The target was a putative zinc-binding protein from Pseudodesulfovibrio.

Target sequence: MAGDPKFAKLIFSCSGCADVGEIADQTARRLTRDGVGRMFCLASMAAGIEKKIKIAQDADKVLVMDGCPLDCASKTLAAADIPWTARLRMTDQGFDKGESPATPERIDLAADIARKAFES

Starting minibinder: GLNMSLDEMRTKSMELISKVLFAYQDDKLDEVAYDYKQELKKIKTLKELKKFLKRAIKYIEKLVKKSPIHKDKFDEFKEFAERVINQ

Modelled complex:
Amino acid sequence: MAGDPKFAKLIFSCSGCADVGEIADQTARRLTRDGVGRMFCLASMAAGIEKKIKIAQDADKVLVMDGCPLDCASKTLAAADIPWTARLRMTDQGFDKGESPATPERIDLAADIARKAFES
Amino acid sequence: GLNMSLDEMRTKSMELISKVLFAYQDDKLDEVAYDYKQELKKIKTLKELKKFLKRAIKYIEKLVKKSPIHKDKFDEFKEFAERVINQ
Repeated sequence: MAGDPKFAKLIFSCSGCADVGEIADQTARRLTRDGVGRMFCLASMAAGIEKKIKIAQDADKVLVMDGCPLDCASKTLAAADIPWTARLRMTDQGFDKGESPATPERIDLAADIARKAFES
Repeated sequence: GLNMSLDEMRTKSMELISKVLFAYQDDKLDEVAYDYKQELKKIKTLKELKKFLKRAIKYIEKLVKKSPIHKDKFDEFKEFAERVINQ
């Protein structure tokens, strides 16, 4: 609705157990420190924490970043009825699973990609 | 005054409040920001907005005095909020 106050740009990431998932996780933390958005707790969505789900559903923009094609973060949000406005999968961005340690250089690249996706 | 509509003032107020509160990365402050959004959605007059902003300045100022690492973001909010209050 025109005139409704804006609340937040929220970021959700994969849990980070795979190297490409770590890239997604570290990128979300980087964007939070840089003030681009606020990384929100994915686990609380899966656990059904009602107040946090309502906050996420009310967000102005949501970026979700998965590491690999299992799309765990995206599926978690969908199950909690949290729509996203931007979605990335690290393996679609040139990061191959098992071959992409989360180096500072890779996190820099992923952050640039994610910032652009979030701003469009 | 500010050459802003009430809707524009409410929106900018929420943006600046969120910028301060989210910087702390604290789930209780995320809840405060959410509650402020719900209050701002119900504000229909400049008088109500001024009253809200006075209360928000008071609360966030106490937070920043205790934990000053994001004082710059609070100063930005306070500067805007006082211009709204003083018009």

All structures and binding effects here were computed rather than measured, so they may be mistaken.

## Mutant 1: E15V/Y34R

Following E15V/Y34R, predicted binding was reduced, and the model could not place the binder reliably. Glu15, on the binder's first helix, had only grazed target Lys6, whereas Tyr34, on the second, had packed against target Phe7, Lys51, Ile55 and Asp58. Losing that ring seemed the likelier cause, though the edits were not separated.

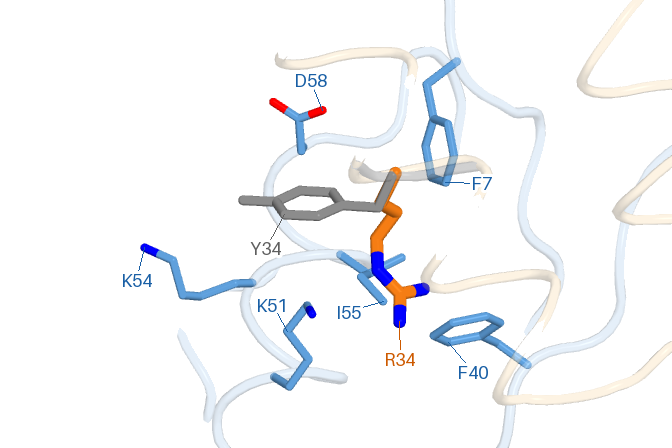
Y34R laid onto the incumbent's pose near target Phe7, Lys51, Ile55 and Asp58, with the old side chain gray, the new one orange and target residues blue. Only one of the repeated predictions is pictured each time, with dashes for its possible hydrogen bonds; the description keeps to bonds found in a majority of the models.

## Mutant 2: D7Y

The predicted effect of D7Y on binding was detrimental. Binder Asp7, in the first helix, had rested against target Gly3, and with tyrosine no dependable pose emerged. The ring may have been too bulky there, but one small contact explained little.

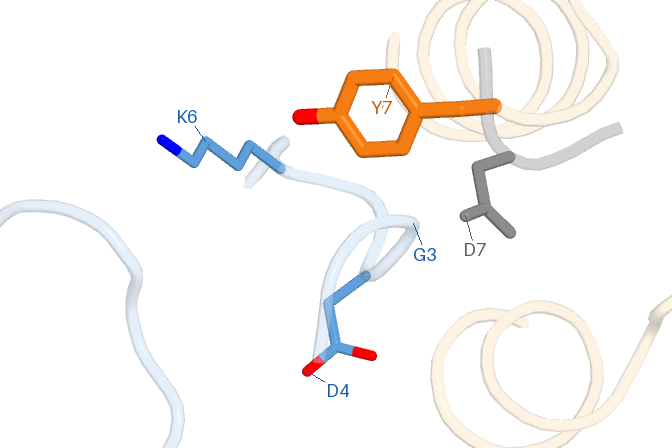
D7Y beside target Gly3, Asp4 and Lys6.

## Mutant 3: F22I/E31V

The binder bearing F22I/E31V was predicted to stick worse than the incumbent, and its placement was uncertain. Phe22, on the first helix, had lain against target Phe7, Ala8 and Arg38, and Glu31, on the second, against target Lys51. Isoleucine lacks a flat face for ring and arginine neighbors, and valine lacks a charge to complement lysine. Either loss could have mattered.

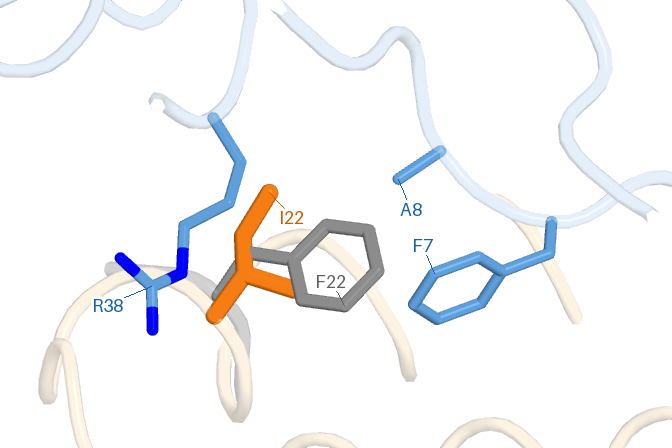
F22I among target Phe7, Ala8 and Arg38.

## Mutant 4: Y34E

Grafting Y34E onto the incumbent loosened its modelled grip and left no trustworthy pose. This time the change at binder Tyr34 stood alone. Glutamate probably covered target Phe7 and Ile55 poorly, and it would have brought a negative charge close to target Asp58.

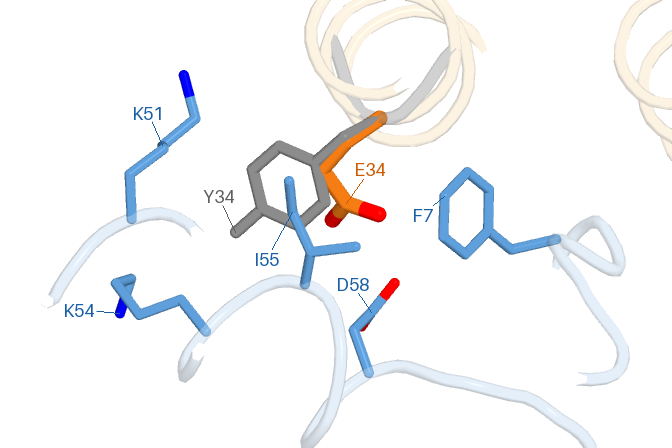
Y34E laid onto the incumbent's pose near target Phe7, Lys51, Ile55 and Asp58.

## Mutant 5: A33W/K41L

The A33W/K41L mutant's affinity was estimated to be lower than the incumbent's, with no well-defined complex. On the binder's second helix, Ala33 had just brushed target Phe7, while Lys41 had packed on target Pro5 and formed a salt bridge with Asp58. Leucine could not keep that bridge, and tryptophan may have crowded the space alanine occupied. The starting design remained the incumbent.

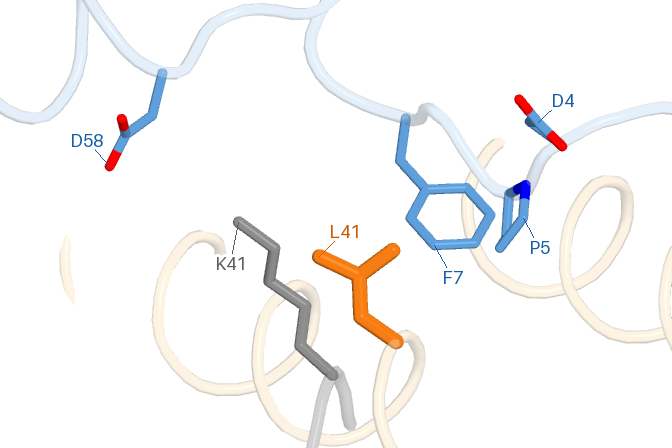
K41L near target Asp4, Pro5, Phe7 and Asp58.

## Mutant 6: T11K/M14L

Following T11K/M14L, predicted binding was enhanced, and both first-helix edits were carried forward. Binder Lys11 packed against target Lys6 as threonine had. Leu14 kept methionine's contacts with target Lys6 and Phe7 but let go of Pro5.

Elsewhere, binder Glu15 gained a backbone-to-backbone hydrogen bond with target Lys6, and Ser18 settled against target Phe7. Binder Asp7 left target Gly3, and Lys37 lost both its packing on target Pro5 and its salt bridge to Asp60. The benefit may have come from a better seating of the helix along the target's N-terminal loop, but neither edit could be credited alone.

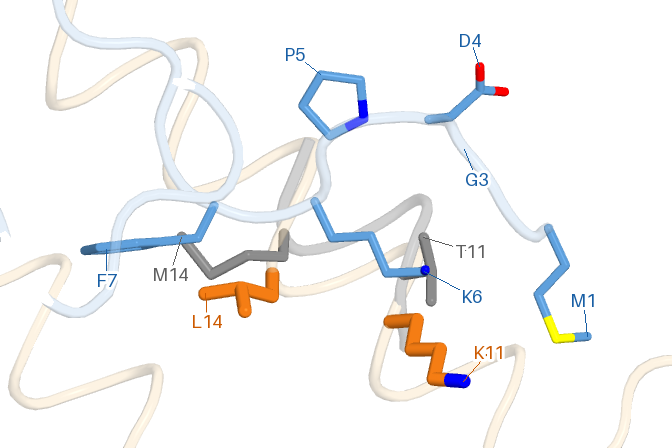
T11K and M14L along target Gly3, Asp4, Pro5, Lys6 and Phe7.

## Mutant 7: D26N/D30F

The computed effect of D26N/D30F on binding was strongly detrimental, and the binder found no convincing position. Its loop residue Asp26 had been at the fringe of target Arg38, while Asp30, on the second helix, had formed a salt bridge with that arginine and packed on target Phe40. The edits removed two negative charges near Arg38, which a new aromatic ring apparently could not offset.

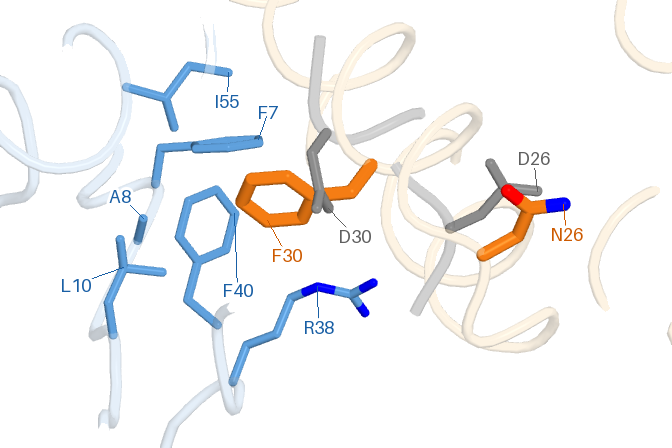
D26N and D30F near target Phe7, Arg38 and Phe40.

## Mutant 8: L14I/Y34N

The binder bearing L14I/Y34N was expected to stick far worse than the incumbent, and could not be docked with confidence. Binder Leu14 had packed on target Lys6 and Phe7, and isoleucine's branching may have altered that fit. Asparagine was probably too short and polar to replace Tyr34 across target Phe7, Lys51, Ile55 and Asp58, though the blame could not be divided.

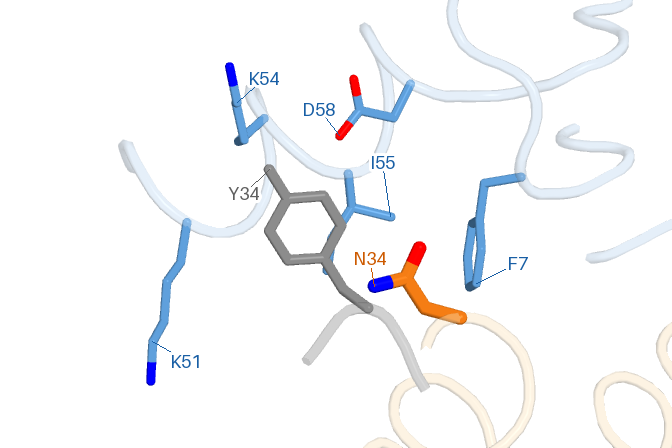
Y34N near target Phe7, Lys51, Ile55 and Asp58.

## Mutant 9: K37W

Grafting K37W onto the incumbent greatly improved its predicted grip, and this mutant became the new incumbent. Lys37, on the binder's second helix, had packed on target Phe7 and held Asp58 through a salt bridge and a hydrogen bond to its backbone. Tryptophan gave up those polar links, but packed against target Pro5, Lys6, Phe7 and Asp58 and hydrogen-bonded to the backbone of Pro5. Indole offers a broad, rigid surface together with a hydrogen-bond donor, which plausibly suited this loop better than a flexible charge.

The pose also shifted. Binder Arg10 gained packing and a salt bridge with target Asp4, and Asp7 returned to target Gly3. Binder Lys11 moved from target Lys6 to Gly3 and Pro5, and Leu14 from Lys6 and Phe7 to Pro5.

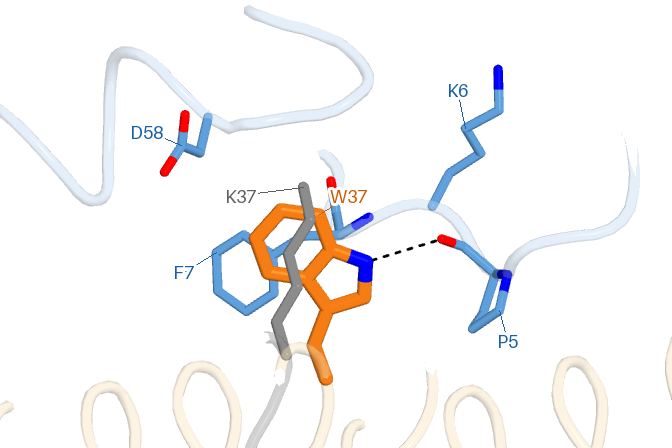
K37W against target Pro5, Lys6, Phe7 and Asp58.

## Mutant 10: E31A/Y34W

The E31A/Y34W mutant's affinity was estimated to be far below the incumbent's, and its pose was unresolved. Binder Glu31 had packed on target Lys51 and formed a salt bridge with it. Tyr34 had covered target Phe7 and Ile55 while touching and hydrogen-bonding to Asp58. Alanine removed the charge and tryptophan changed the ring's size and donor position, so keeping an aromatic at 34 was not enough in this combination.

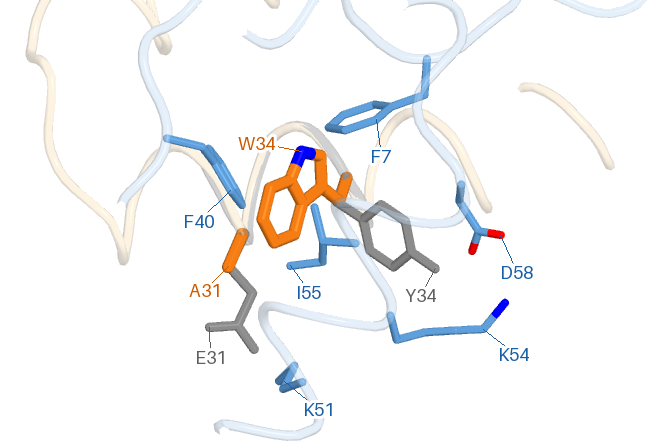
E31A and Y34W laid onto the incumbent's pose near target Phe7, Lys51, Ile55 and Asp58.

## Mutant 11: K11Q/Q25D

Following K11Q/Q25D, modelled binding was reduced. Binder Gln11 kept lysine's contact with target Pro5 but exchanged Gly3 for Lys6, hydrogen-bonding to its backbone. In the binder's loop, Asp25 traded glutamine's packing on target Thr32 for a salt bridge with Arg38.

Binder Asp30 also gained a salt bridge to target Lys52. However, Arg10 lost its packing on target Asp4 and Pro5 and its salt bridge to Asp4, bonding to the backbone of Gly3 instead. The new polar links may not have repaid those losses.

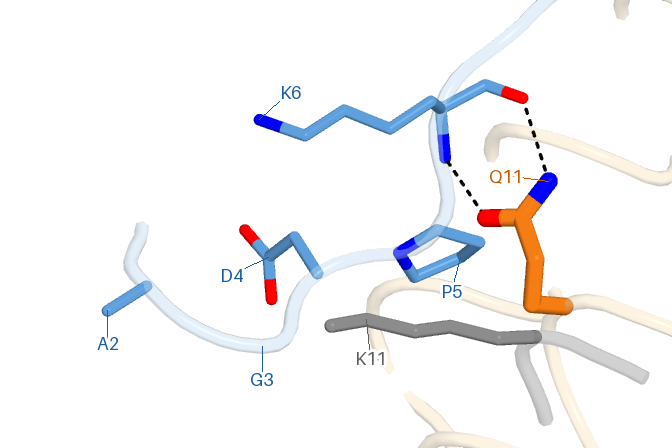
K11Q beside target Gly3, Pro5 and Lys6.

## Mutant 12: F22K/D30N

The predicted effect of F22K/D30N on binding was severely detrimental, with no credible pose. Both binder residues had engaged target Arg38, with Phe22 also touching target Phe7 and Ala8, and Asp30 touching Phe40. Lysine put a positive charge near the arginine just as asparagine removed a negative one, so repulsion and lost packing were both plausible.

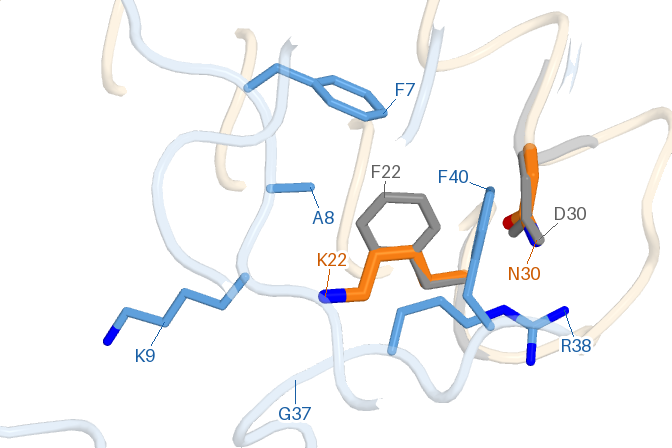
F22K and D30N laid onto the incumbent's pose near target Phe7, Ala8, Arg38 and Phe40.

## Mutant 13: D30P

The binder bearing D30P was predicted to stick worse than the incumbent. Proline still touched target Phe40 but lost aspartate's packing and salt bridge with Arg38. New hydrogen bonds involving backbone atoms joined binder Phe22 and Asp26 to target Arg38, and binder Asp27 to target Lys52. These apparently fell short of replacing the charge pair.

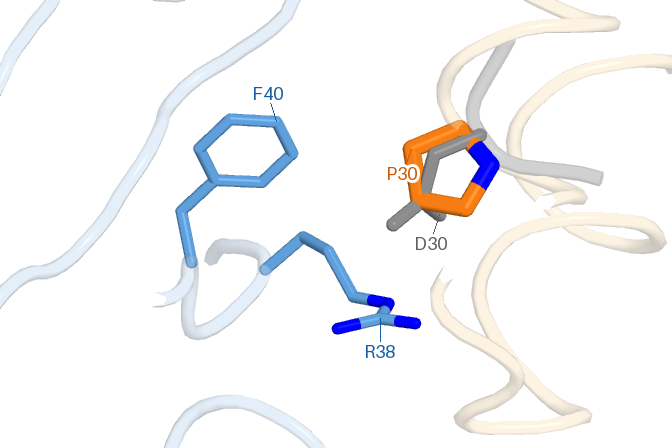
D30P beside target Arg38 and Phe40.

## Mutant 14: D30R/K44Q

Grafting D30R/K44Q onto the incumbent sharply loosened its computed grip, and no reliable arrangement was found. Binder Lys44, in a loop, had only skimmed target Asp4. The stronger suspect was position 30, where the salt-bridge partner of target Arg38 became a like charge.

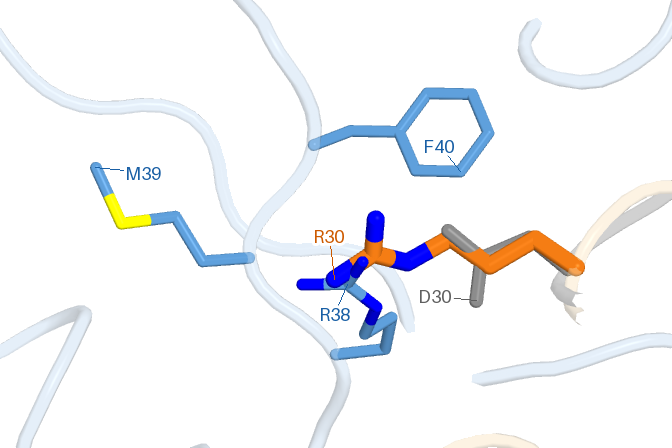
D30R laid onto the incumbent's pose near target Arg38, Met39 and Phe40.

## Mutant 15: W37R

The W37R mutant's affinity was estimated to be much lower than the incumbent's, and its position was left in doubt. Arginine could in principle have paired with target Asp58, as lysine once had. It presumably could not reproduce the indole's fit against target Pro5, Lys6 and Phe7.

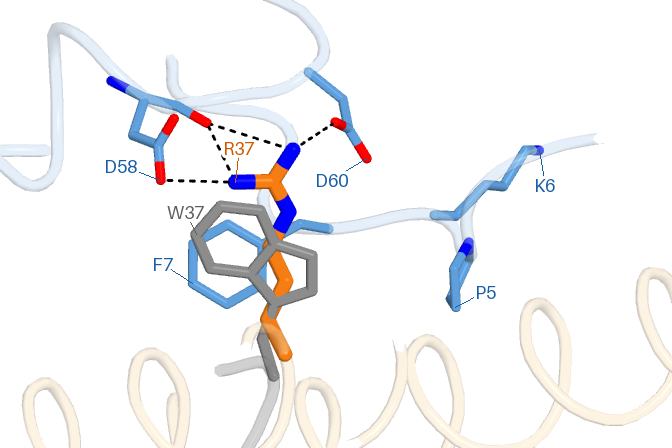
W37R near target Pro5, Lys6, Phe7, Asp58 and Asp60.

## Mutant 16: D30Q

Following D30Q, predicted binding was greatly reduced. Glutamine kept the contact with target Phe40 but neither packed on nor paired with Arg38. Binder Asp35 gained a salt bridge to target Lys51, while Gln25 left target Thr32. Together with D30P, this suggested that position 30 needed its negative charge. Glutamine may have fared worse than proline because it lacked those compensating backbone bonds.

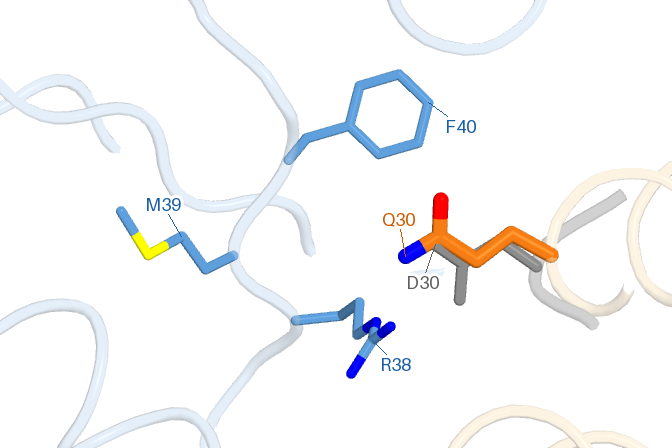
D30Q beside target Arg38, Met39 and Phe40.

## Mutant 17: K11S/W37V

The modelled effect of K11S/W37V on binding was strongly detrimental. Binder Ser11 only grazed target Gly3, where lysine had packed on Gly3 and Pro5. Val37 still touched target Pro5, Lys6 and Phe7, but lost the contact with Asp58 and the hydrogen bond to Pro5. Binder Leu40 moved onto target Pro5, and Arg10 stopped packing on Asp4. Both shorter side chains probably covered too little of the loop.

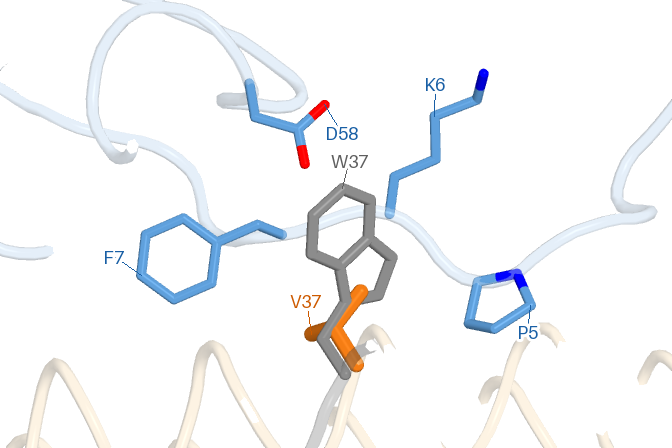
W37V near target Pro5, Lys6, Phe7 and Asp58.

## The final design and the target's preferences

Mutant 9, carrying T11K/M14L/K37W, was the best design overall. It was predicted to bind far better than the start, with a confidently modelled interface.

Final sequence: GLNMSLDEMRKKSLELISKVLFAYQDDKLDEVAYDYWQELKKIKTLKELKKFLKRAIKYIEKLVKKSPIHKDKFDEFKEFAERVINQ

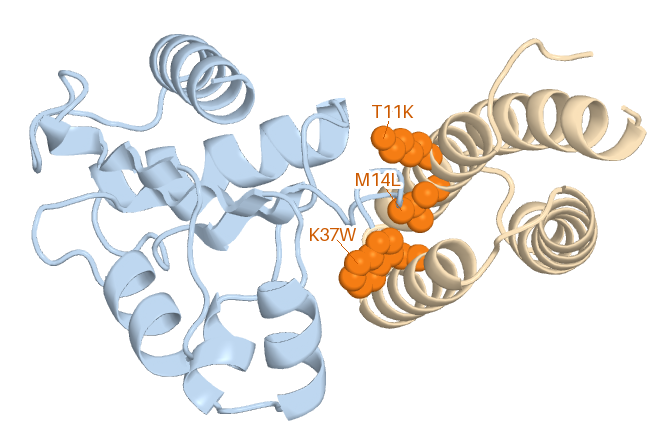
The whole final complex, with the target pale blue, the binder pale orange and the side chains changed from the start as orange spheres.

The predictions favored aromatic cover around target Phe7, supported by charge pairs. The clearest preference was tryptophan at binder position 37, packing along target Pro5 to Phe7 and hydrogen-bonding to the backbone. They also favored tyrosine at 34, spanning target Phe7, Ile55 and Asp58, and aspartate at 30, paired with target Arg38.

The case for binder Phe22 against target Phe7, Ala8 and Arg38, Glu31 against target Lys51, and Lys11 and Leu14 against target Pro5 was less direct, resting on paired edits. Binder Arg10 and Asp27 formed salt bridges with target Asp4 and Lys52 but were never varied.

The changes to avoid, by these predictions, were neutral or positive residues at binder position 30, replacing the rings at 22, 34 or 37, and tyrosine at 7. New salt bridges elsewhere did not rescue mutants that had given up existing contacts.